The target was a CobW C-terminal domain-containing protein from Rotaria, and the sequence used may represent a single domain of it.

Target sequence: MDIKYITLNSITIELVGEFDFDELDQLIIQILWNEQNTTQEIVRMKGVLCLRNEATYRILQAVGQMYEFISTNENHYDNLRNCFVVIGSNLNQDILIEQFRKCIK

The binder was a 68-residue minibinder with the starting sequence: VSRYPRLKYPLGFSEREEEDEERRRELLRILERDPEQREGFEEYMEEHGEEFSERWREAYEELRRRRQ

Computed backbone of the complex, before any changes:
Amino acid sequence: MDIKYITLNSITIELVGEFDFDELDQLIIQILWNEQNTTQEIVRMKGVLCLRNEATYRILQAVGQMYEFISTNENHYDNLRNCFVVIGSNLNQDILIEQFRKCIK
Amino acid sequence: VSRYPRLKYPLGFSEREEEDEERRRELLRILERDPEQREGFEEYMEEHGEEFSERWREAYEELRRRRQ
Repeated sequence: MDIKYITLNSITIELVGEFDFDELDQLIIQILWNEQNTTQEIVRMKGVLCLRNEATYRILQAVGQMYEFISTNENHYDNLRNCFVVIGSNLNQDILIEQFRKCIK
Repeated sequence: VSRYPRLKYPLGFSEREEEDEERRRELLRILERDPEQREGFEEYMEEHGEEFSERWREAYEELRRRRQ
């Protein structure tokens, strides 16, 4: 049965610090693949990130199970604020925040 | 319930050229051997492909070339 109308909500996640890229990459795969077998379904993600050993911001973009990290030319000057929006259904904000926080180094 | 078959490996690109090339080859390998994954990927690219960088379209175009 095709479900044509799904209620979506969004949460904004703000974290301070630098992400470890490999840990963040694995987390993104984990949540988009829904390896935790939850009712959460992420439809889109988009945000600005600070990665360890990079002086400029990155953009994360995800649509469904496909994602990418895009370089920018914007130096963060040690303003290590990360901000992303997660759009989906059955989102648990506290769990998502903690998952991303564990990737901050 | 998802409208598309779930991709077997939800891979992403990071502008690290050697790693991105390996990920592109792995994606192509999967799509050549799994018709359900291939059909789902093609439909997904038709609906959302313009939202992503050229690297995703390159994988799709390479798949089409190999089937010709």

The site centred on the target's strand and turn from Gln61 to Ser71, beside a helical surface bearing Phe21, Asp25, Ile29 and Trp33. The binder laid a short strand alongside the target's, while its second and third helices covered target Val63 and Met66. All structures and outcomes here were computed, and none came from an assay. Below, target residues are identified as such, and all others belong to the binder.

## Round 1

The first variant was R6N/Y9E/L11M/S53E. Arg6 had rested against target Trp33 and Gln65, and Ser53 had hydrogen-bonded to target Glu68, while Tyr9 and Leu11 only grazed the target. Relative to the starting design, the substitutions were predicted to disfavor complex formation, and they were dropped. No reliable binding arrangement emerged. Placing Glu53 beside the target's glutamate may have caused repulsion.

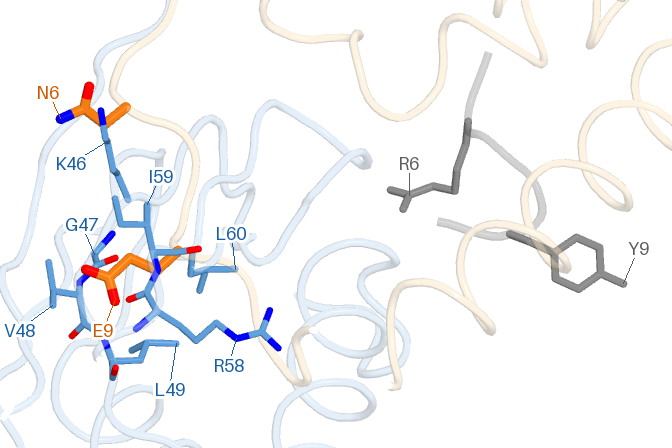
R6N and Y9E on the earlier design's pose, with old side chains gray, new ones orange and target residues, including Lys46, Leu49 and Arg58, blue. Throughout, dashed lines are the polar contacts of just the one model drawn; the text follows the consensus of the predictions, so the two can differ.

## Round 2

In K8R/P10D/R23L, the residues replaced were Lys8, which brushed target Trp33, Pro10, which lay against target Ile29 and Trp33, and Arg23, which formed a salt bridge with target Asp25. The prediction was worse binding, so the starting design stayed. The variant could not be placed with confidence, plausibly because a charge now faced a hydrophobic patch and an ion pair was gone.

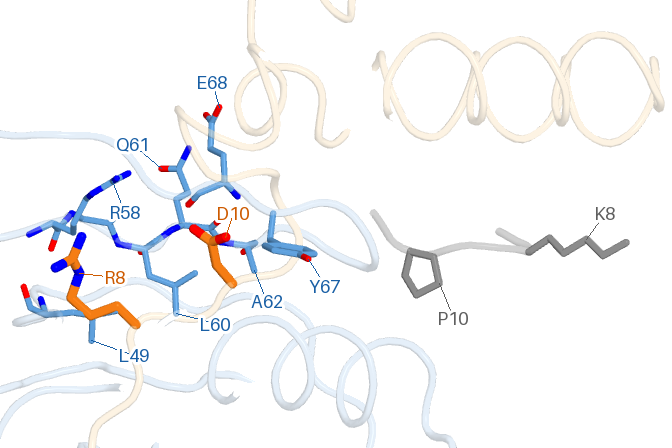
P10D and K8R on the earlier design's pose, with target Leu49, Arg58, Tyr67 and Glu68.

## Round 3

L11F/R16Y replaced Leu11, in slight contact with target residues 65 to 67, and Arg16, which touched target Phe21 but sat near the positive target Arg58. The computed call was better, and the pair became the running best. Phe11 formed backbone hydrogen bonds with target Gln65 and Tyr67. Tyr16 kept the contact with target Phe21 and hydrogen-bonded to target Glu54. Firmer strand pairing and relief of charge repulsion could both have contributed.

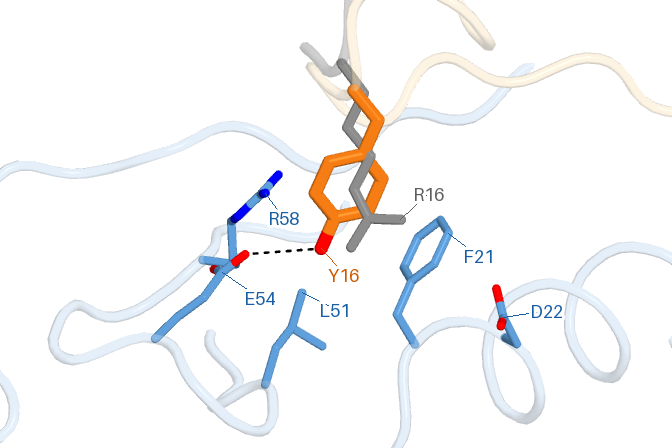
R16Y with target Phe21, Glu54 and Arg58.

## Round 4

E21R/R25E/G40A altered three helical positions that had no lasting contact with the target. Predicted affinity was neither appreciably gained nor lost, and the set was not kept. The new side chains also stayed clear of the interface. Elsewhere, Tyr4 settled against target Val43 and Gly64 without evident benefit.

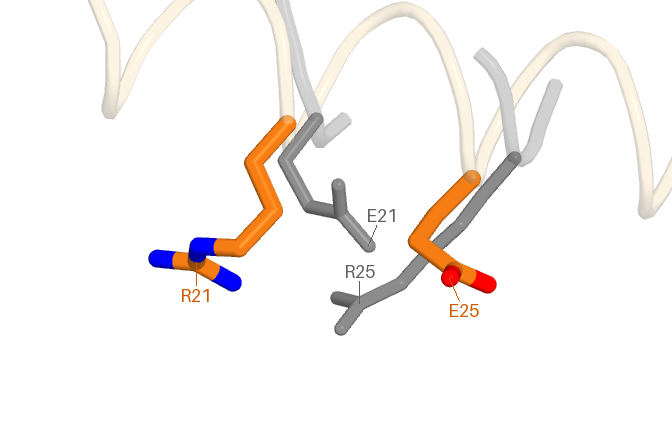
E21R and R25E, with no target residue close enough to be drawn.

## Round 5

Next came S14L/E19R/S53Y. Ser14 had touched target Phe21 and bonded through its backbone to target Arg58, Glu19 had lain near the similarly charged target Asp25, and Ser53 had bonded to target Glu68. The modelled complex appeared much less stable than the running best, and the set was discarded. No dependable geometry was found. Bulky replacements for two small interface serines may have outweighed any benefit of the charge reversal.

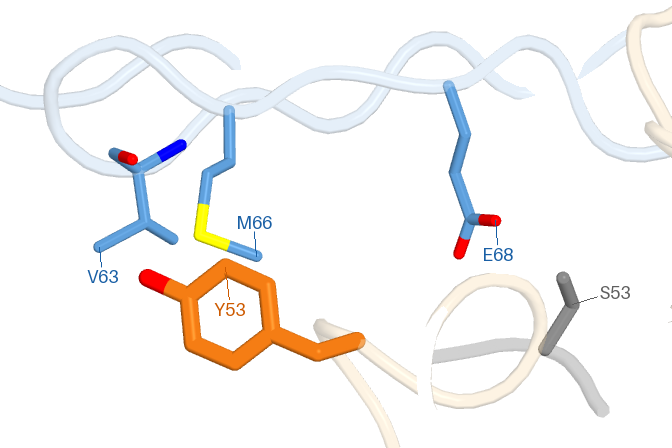
S53Y on the earlier design's pose, with target Val63, Met66 and Glu68.

## Round 6

R25E/G40A/A59L again changed helical residues that lay away from the target. The binder was improved in predicted binding and became the running best. None of the new residues engaged the target, although Leu7 now touched target Gln65 and Tyr4 met target Val43 and Gly64, as in round 4. The contacts did not clearly explain the gain. Alanine and leucine favor helices, so a steadier binder fold was one possibility.

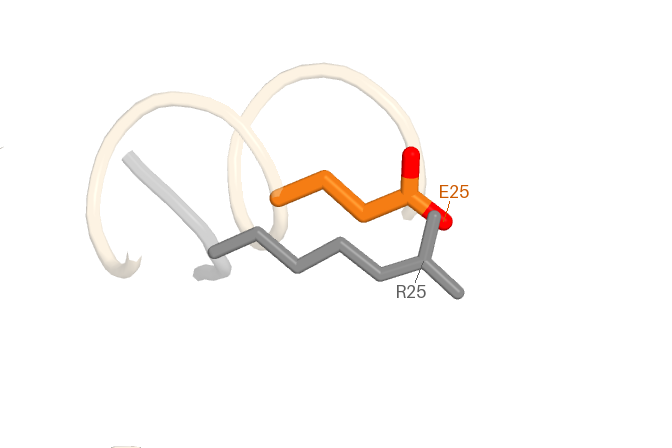
R25E, with no target residue near enough to be shown.

## Round 7

P5Y/E15W/Y44Q replaced Pro5, which grazed target Gln65, Glu15, which touched target Ile70 and bonded to target Ser71, and Tyr44, which covered target Gly64 and Met66 and bonded to the target's Gln65 backbone. The substitutions were predicted to strongly disfavor complex formation and were dropped. The binder's placement became uncertain, perhaps because tryptophan crowded the strand's end or glutamine could not replace an aromatic face.

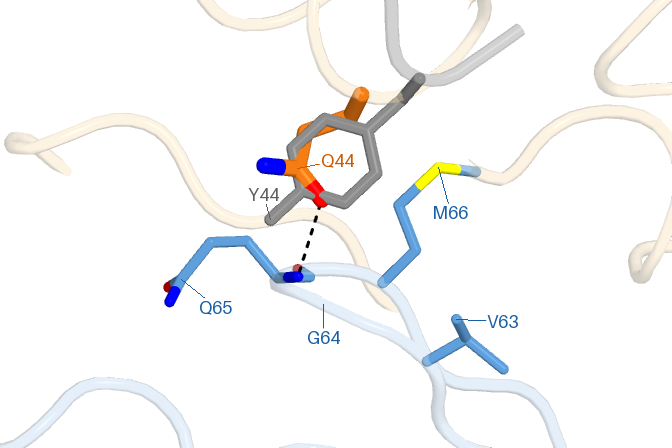
Y44Q with target Val63, Gly64, Gln65 and Met66.

## Round 8

P10R/F11L/E19L/Y44F affected Pro10 against target Ile29 and Trp33, Phe11 against target Met66, Glu19 near target Asp22 and Asp25, and Tyr44 at the target's turn. Much worse binding was expected, so the running best stood. No convincing complex formed in the model. Phe44 lacked the hydroxyl for bonding to the target's Gln65 backbone, but a charge at position 10 or the loss of Phe11 could equally have been responsible.

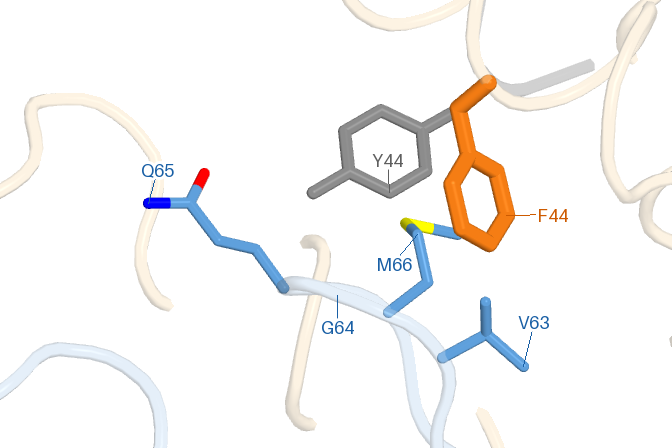
Y44F with target residues Val63 through Met66.

## Round 9

In Y4F/E15A/E17P/E21R, Tyr4 had lain on target Val43, Val63 and Gly64, and Glu15 had engaged target Ile70 and Ser71. Glu17 and Glu21 had no persistent target contacts. The computed call was far better, and all four substitutions were carried forward.

Phe4 kept the same partners, suggesting that this hydrophobic patch needed no hydroxyl. Ala15 gave up the hydrogen bonds to target Ser71 and nestled against target Arg58, Phe69 and Ile70. Pro17 and Arg21 stayed off the interface, while Arg6 gained a salt bridge with target Glu35. A closer fit at position 15 may have helped, as may proline near the start of the first helix, but their effects could not be separated.

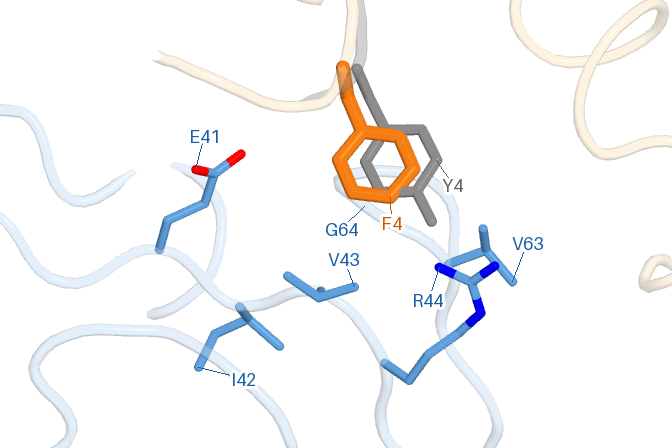
Y4F with target Val43, Val63 and Gly64.

## Round 10

F11A/A15V/Y44K/S53D changed Phe11 and Tyr44, both against target Met66, Ala15 beside target Phe69, and Ser53, bonded to target Glu68. Much predicted affinity was lost, and the set was rejected. The model found no trustworthy arrangement. Likely causes included removing two rings from the target's methionine and bringing an acid up to its glutamate.

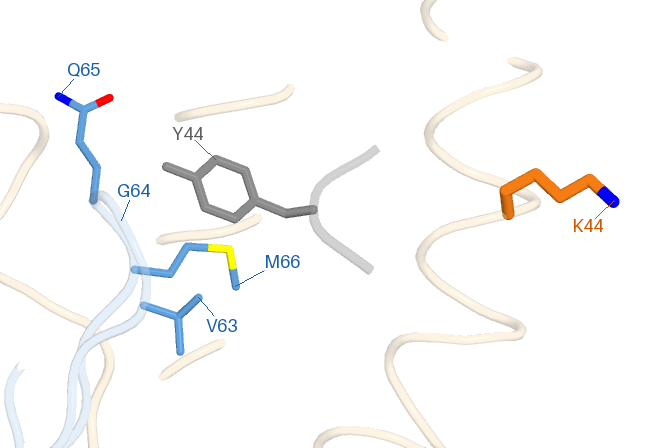
Y44K on the earlier design's pose, with target Gly64, Gln65 and Met66.

## Round 11

S2R/P5L/L7A addressed the N-terminal loop. Ser2 had bonded to target Glu41, Pro5 had brushed target Gln65, and Leu7 had touched target Gln65 and Met66 while its backbone bonded to target Trp33 and Gln65. The modelled complex appeared far less stable than the running best, which was retained.

Arg2 only grazed target Gln65, and Leu5 and Ala7 only grazed target Trp33. Arg3 lost its hold on target Leu8 and Glu41, and Phe4 left target Val43 for target Gln65. The loop had apparently shifted, perhaps for want of leucine's anchoring or proline's rigidity.

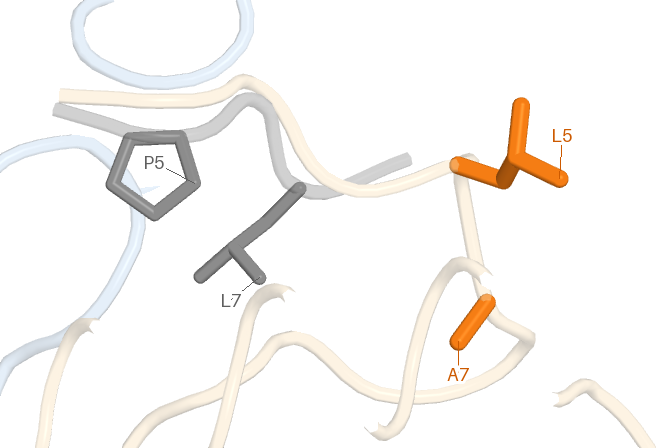
L7A and P5L, with the old binder laid onto the new pose and no target residue within drawing range.

## Round 12

H48W/R55Y replaced His48, against target Val63, and Arg55, which formed a salt bridge with target Glu68 and bonded to the target's Phe69 backbone. The binder was greatly impaired in predicted binding, and the pair was dropped. Trp48 still met target Val63, but Tyr55 made no lasting contact, and Arg6 lost its salt bridge. Losing the charged partner for target Glu68 was a plausible cause, although the larger Trp48 may also have disturbed the fit.

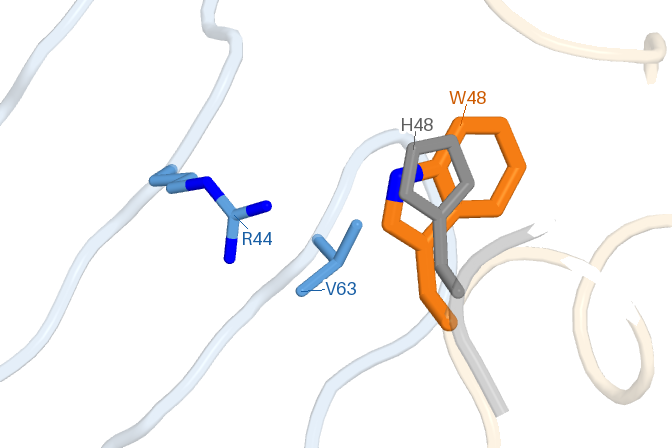
H48W with target Arg44 and Val63.

## Round 13

F4A/A15K/Y16R/E19F altered Phe4 on the target's two valines, Ala15 beside target Arg58, Tyr16 against target Phe21 and Glu54, and Glu19 near target Asp25. The substitutions were predicted to strongly disfavor complex formation and were not kept. No reliable pose resulted. The set removed a hydrophobic anchor and put two positive charges near target Arg58, either of which could have been costly.

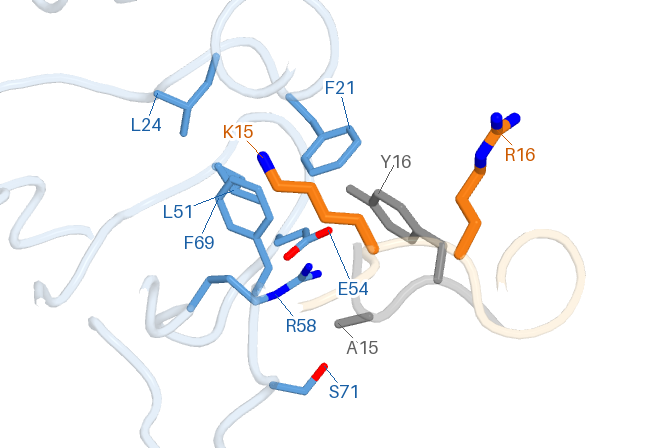
A15K and Y16R on the earlier design's pose, with target Phe21, Glu54, Arg58 and Phe69.

## Round 14

In R6K/F13K/R23K/S53Y, Arg6 and Arg23 had formed salt bridges with target Glu35 and Asp25, respectively. Phe13 had paired through its backbone with target Tyr67 and Phe69, and Ser53 had bonded to target Glu68. The forecast was much worse binding, and the running best stayed. The docking was left unresolved. Lysine preserved the arginines' charge, so the damage may have come from the strand substitution or the bulky Tyr53.

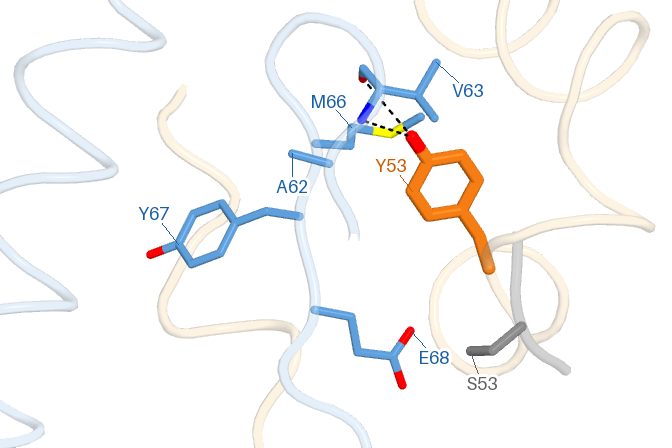
S53Y with target Val63, Met66, Tyr67 and Glu68.

## Round 15

S2T/R3Y/P5Y/A15Y replaced Ser2 and Arg3, both bonded to target Glu41, along with the peripheral Pro5 and Ala15 beside target Phe69. Arg3 had also lain along target Ile6 and Leu8. The computed call was far worse, and the set was discarded. No position on the target was well supported, possibly because the tyrosines disrupted the N-terminal loop or overfilled the space at position 15.

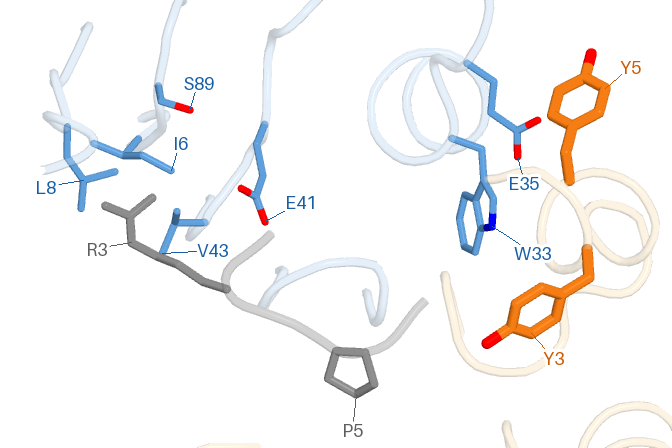
R3Y and P5Y on the earlier design's pose, with target Ile6, Leu8, Trp33 and Glu41.

## Round 16

Y9F/Y16K changed Tyr9, which brushed target Trp33, and Tyr16, which touched target Phe21 and bonded to target Glu54. Predicted affinity fell sharply, and the pair was dropped. Phe9 behaved much like its predecessor. Lys16 still reached target Phe21 but lost the bond to target Glu54, and Arg6 and Ala15 also lost contacts. Together with round 3, this suggested that a neutral aromatic residue suited the neighborhood of target Arg58 better than a positive one.

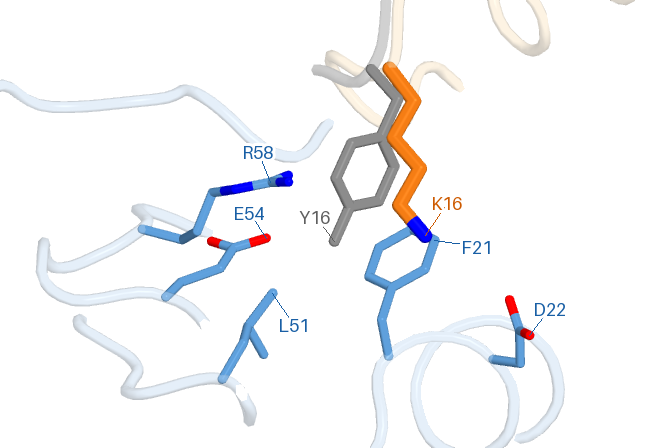
Y16K with target Phe21, Glu54 and Arg58.

## Round 17

R6Y/L7Y replaced Arg6, paired with target Glu35, and Leu7, seated against target Gln65 and Met66. The complex was predicted to be much less stable than the running best, which again stood. The binder could not be positioned reliably. Tyrosine could not supply the salt bridge and may have been too large for leucine's place.

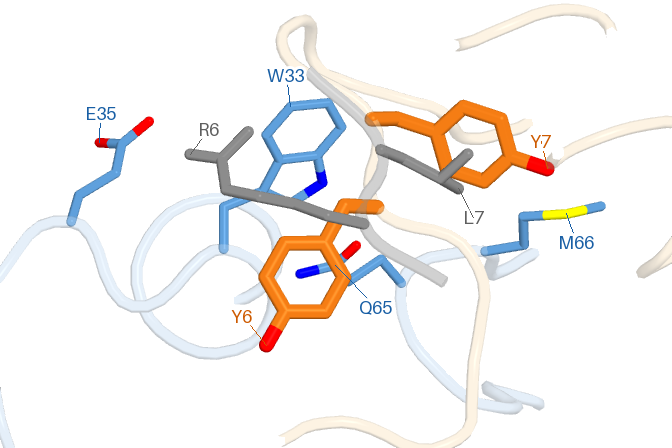
L7Y and R6Y with target Trp33, Glu35, Gln65 and Met66.

## Round 18

In F4L/S14D, Phe4 had covered target Val43, Val63 and Gly64, while Ser14 had touched target Phe21 and bonded to target Arg58. The binder was heavily impaired in modelled binding, and neither substitution was kept. Leu4 only skimmed target Val63 and Gly64, and Ser2 and Arg3 lost their bonds to target Glu41. Asp14 still touched target Phe21 but lacked the backbone bond. Leucine was probably too small to hold the N-terminus down, though Asp14 may have shared the blame.

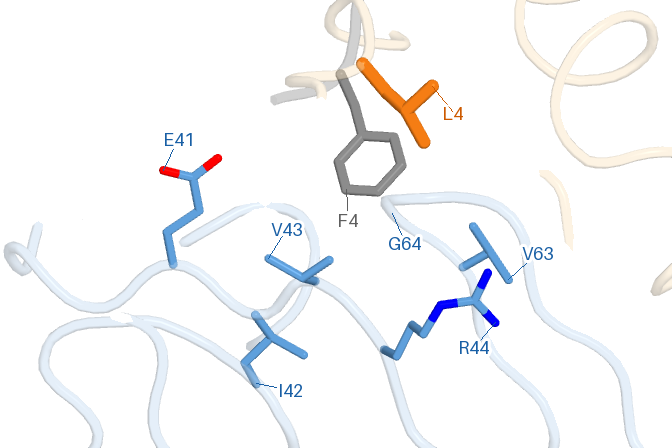
F4L with target Glu41, Val43, Val63 and Gly64.

## Round 19

A15H/S53N enlarged Ala15, against target Arg58, Phe69 and Ile70, and Ser53, bonded to target Glu68. The pair was predicted to strongly disfavor complex formation and was dropped. No credible binding geometry emerged, consistent with limited room at one or both positions.

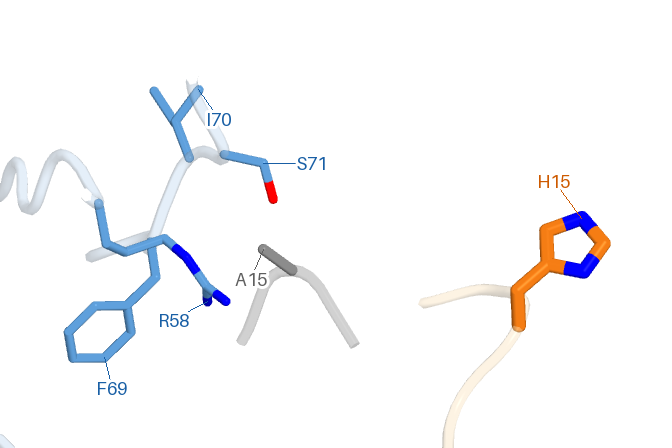
A15H on the earlier design's pose, with target Arg58, Phe69, Ile70 and Ser71.

## The final design

The best design was that of round 9, which combined Y4F/L11F/E15A/R16Y/E17P/E21R/R25E/G40A/A59L. It had a confidently modelled interface and was predicted to bind far better than the starting design.

Final sequence: VSRFPRLKYPFGFSAYPEEDRERREELLRILERDPEQREAFEEYMEEHGEEFSERWRELYEELRRRRQ

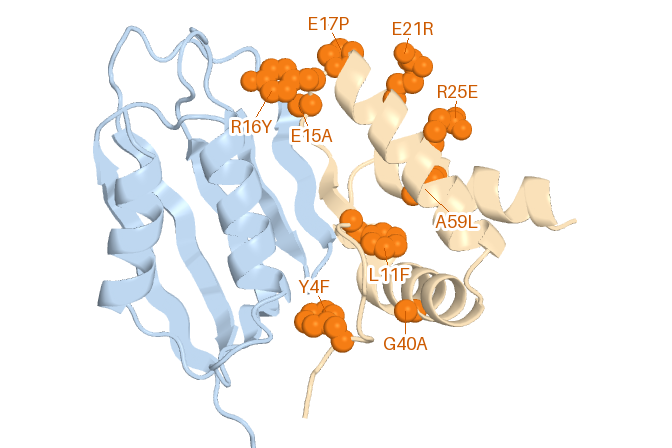
The final complex, with the target pale blue, the binder pale orange and side chains that differ from the start shown as orange spheres.

## What the predictions favored

Because substitutions always came in groups, preferences at single positions remained inferences. The predictions favored a binder strand, carrying Phe11 and Phe13, that paired with target Tyr67 and Phe69. Around target Met66 they favored a hydrophobic cluster of Leu7, Phe11, Phe41, Tyr44, Phe52 and Trp56. Aromatic rings suited position 4, on the target's valines, and position 16, where tyrosine reached target Phe21 and Glu54. Small residues suited positions 14, 15 and 53, and proline suited position 10. At the rim, Ser2 and Arg3 held the N-terminus to target Glu41, while Arg6, Arg23 and Arg55 paired with target Glu35, Asp25 and Glu68, and Glu51 with target Arg44.

The predictions argued against positive charge near target Arg58, acids near target Glu68, charge at position 10, bulk at positions 15 and 53, and trimming the hydrophobic anchors. Every variant that replaced Ser53 or Tyr44 fared worse. Even removing the apparent repulsion at Glu19 never rescued a variant that also disturbed established contacts.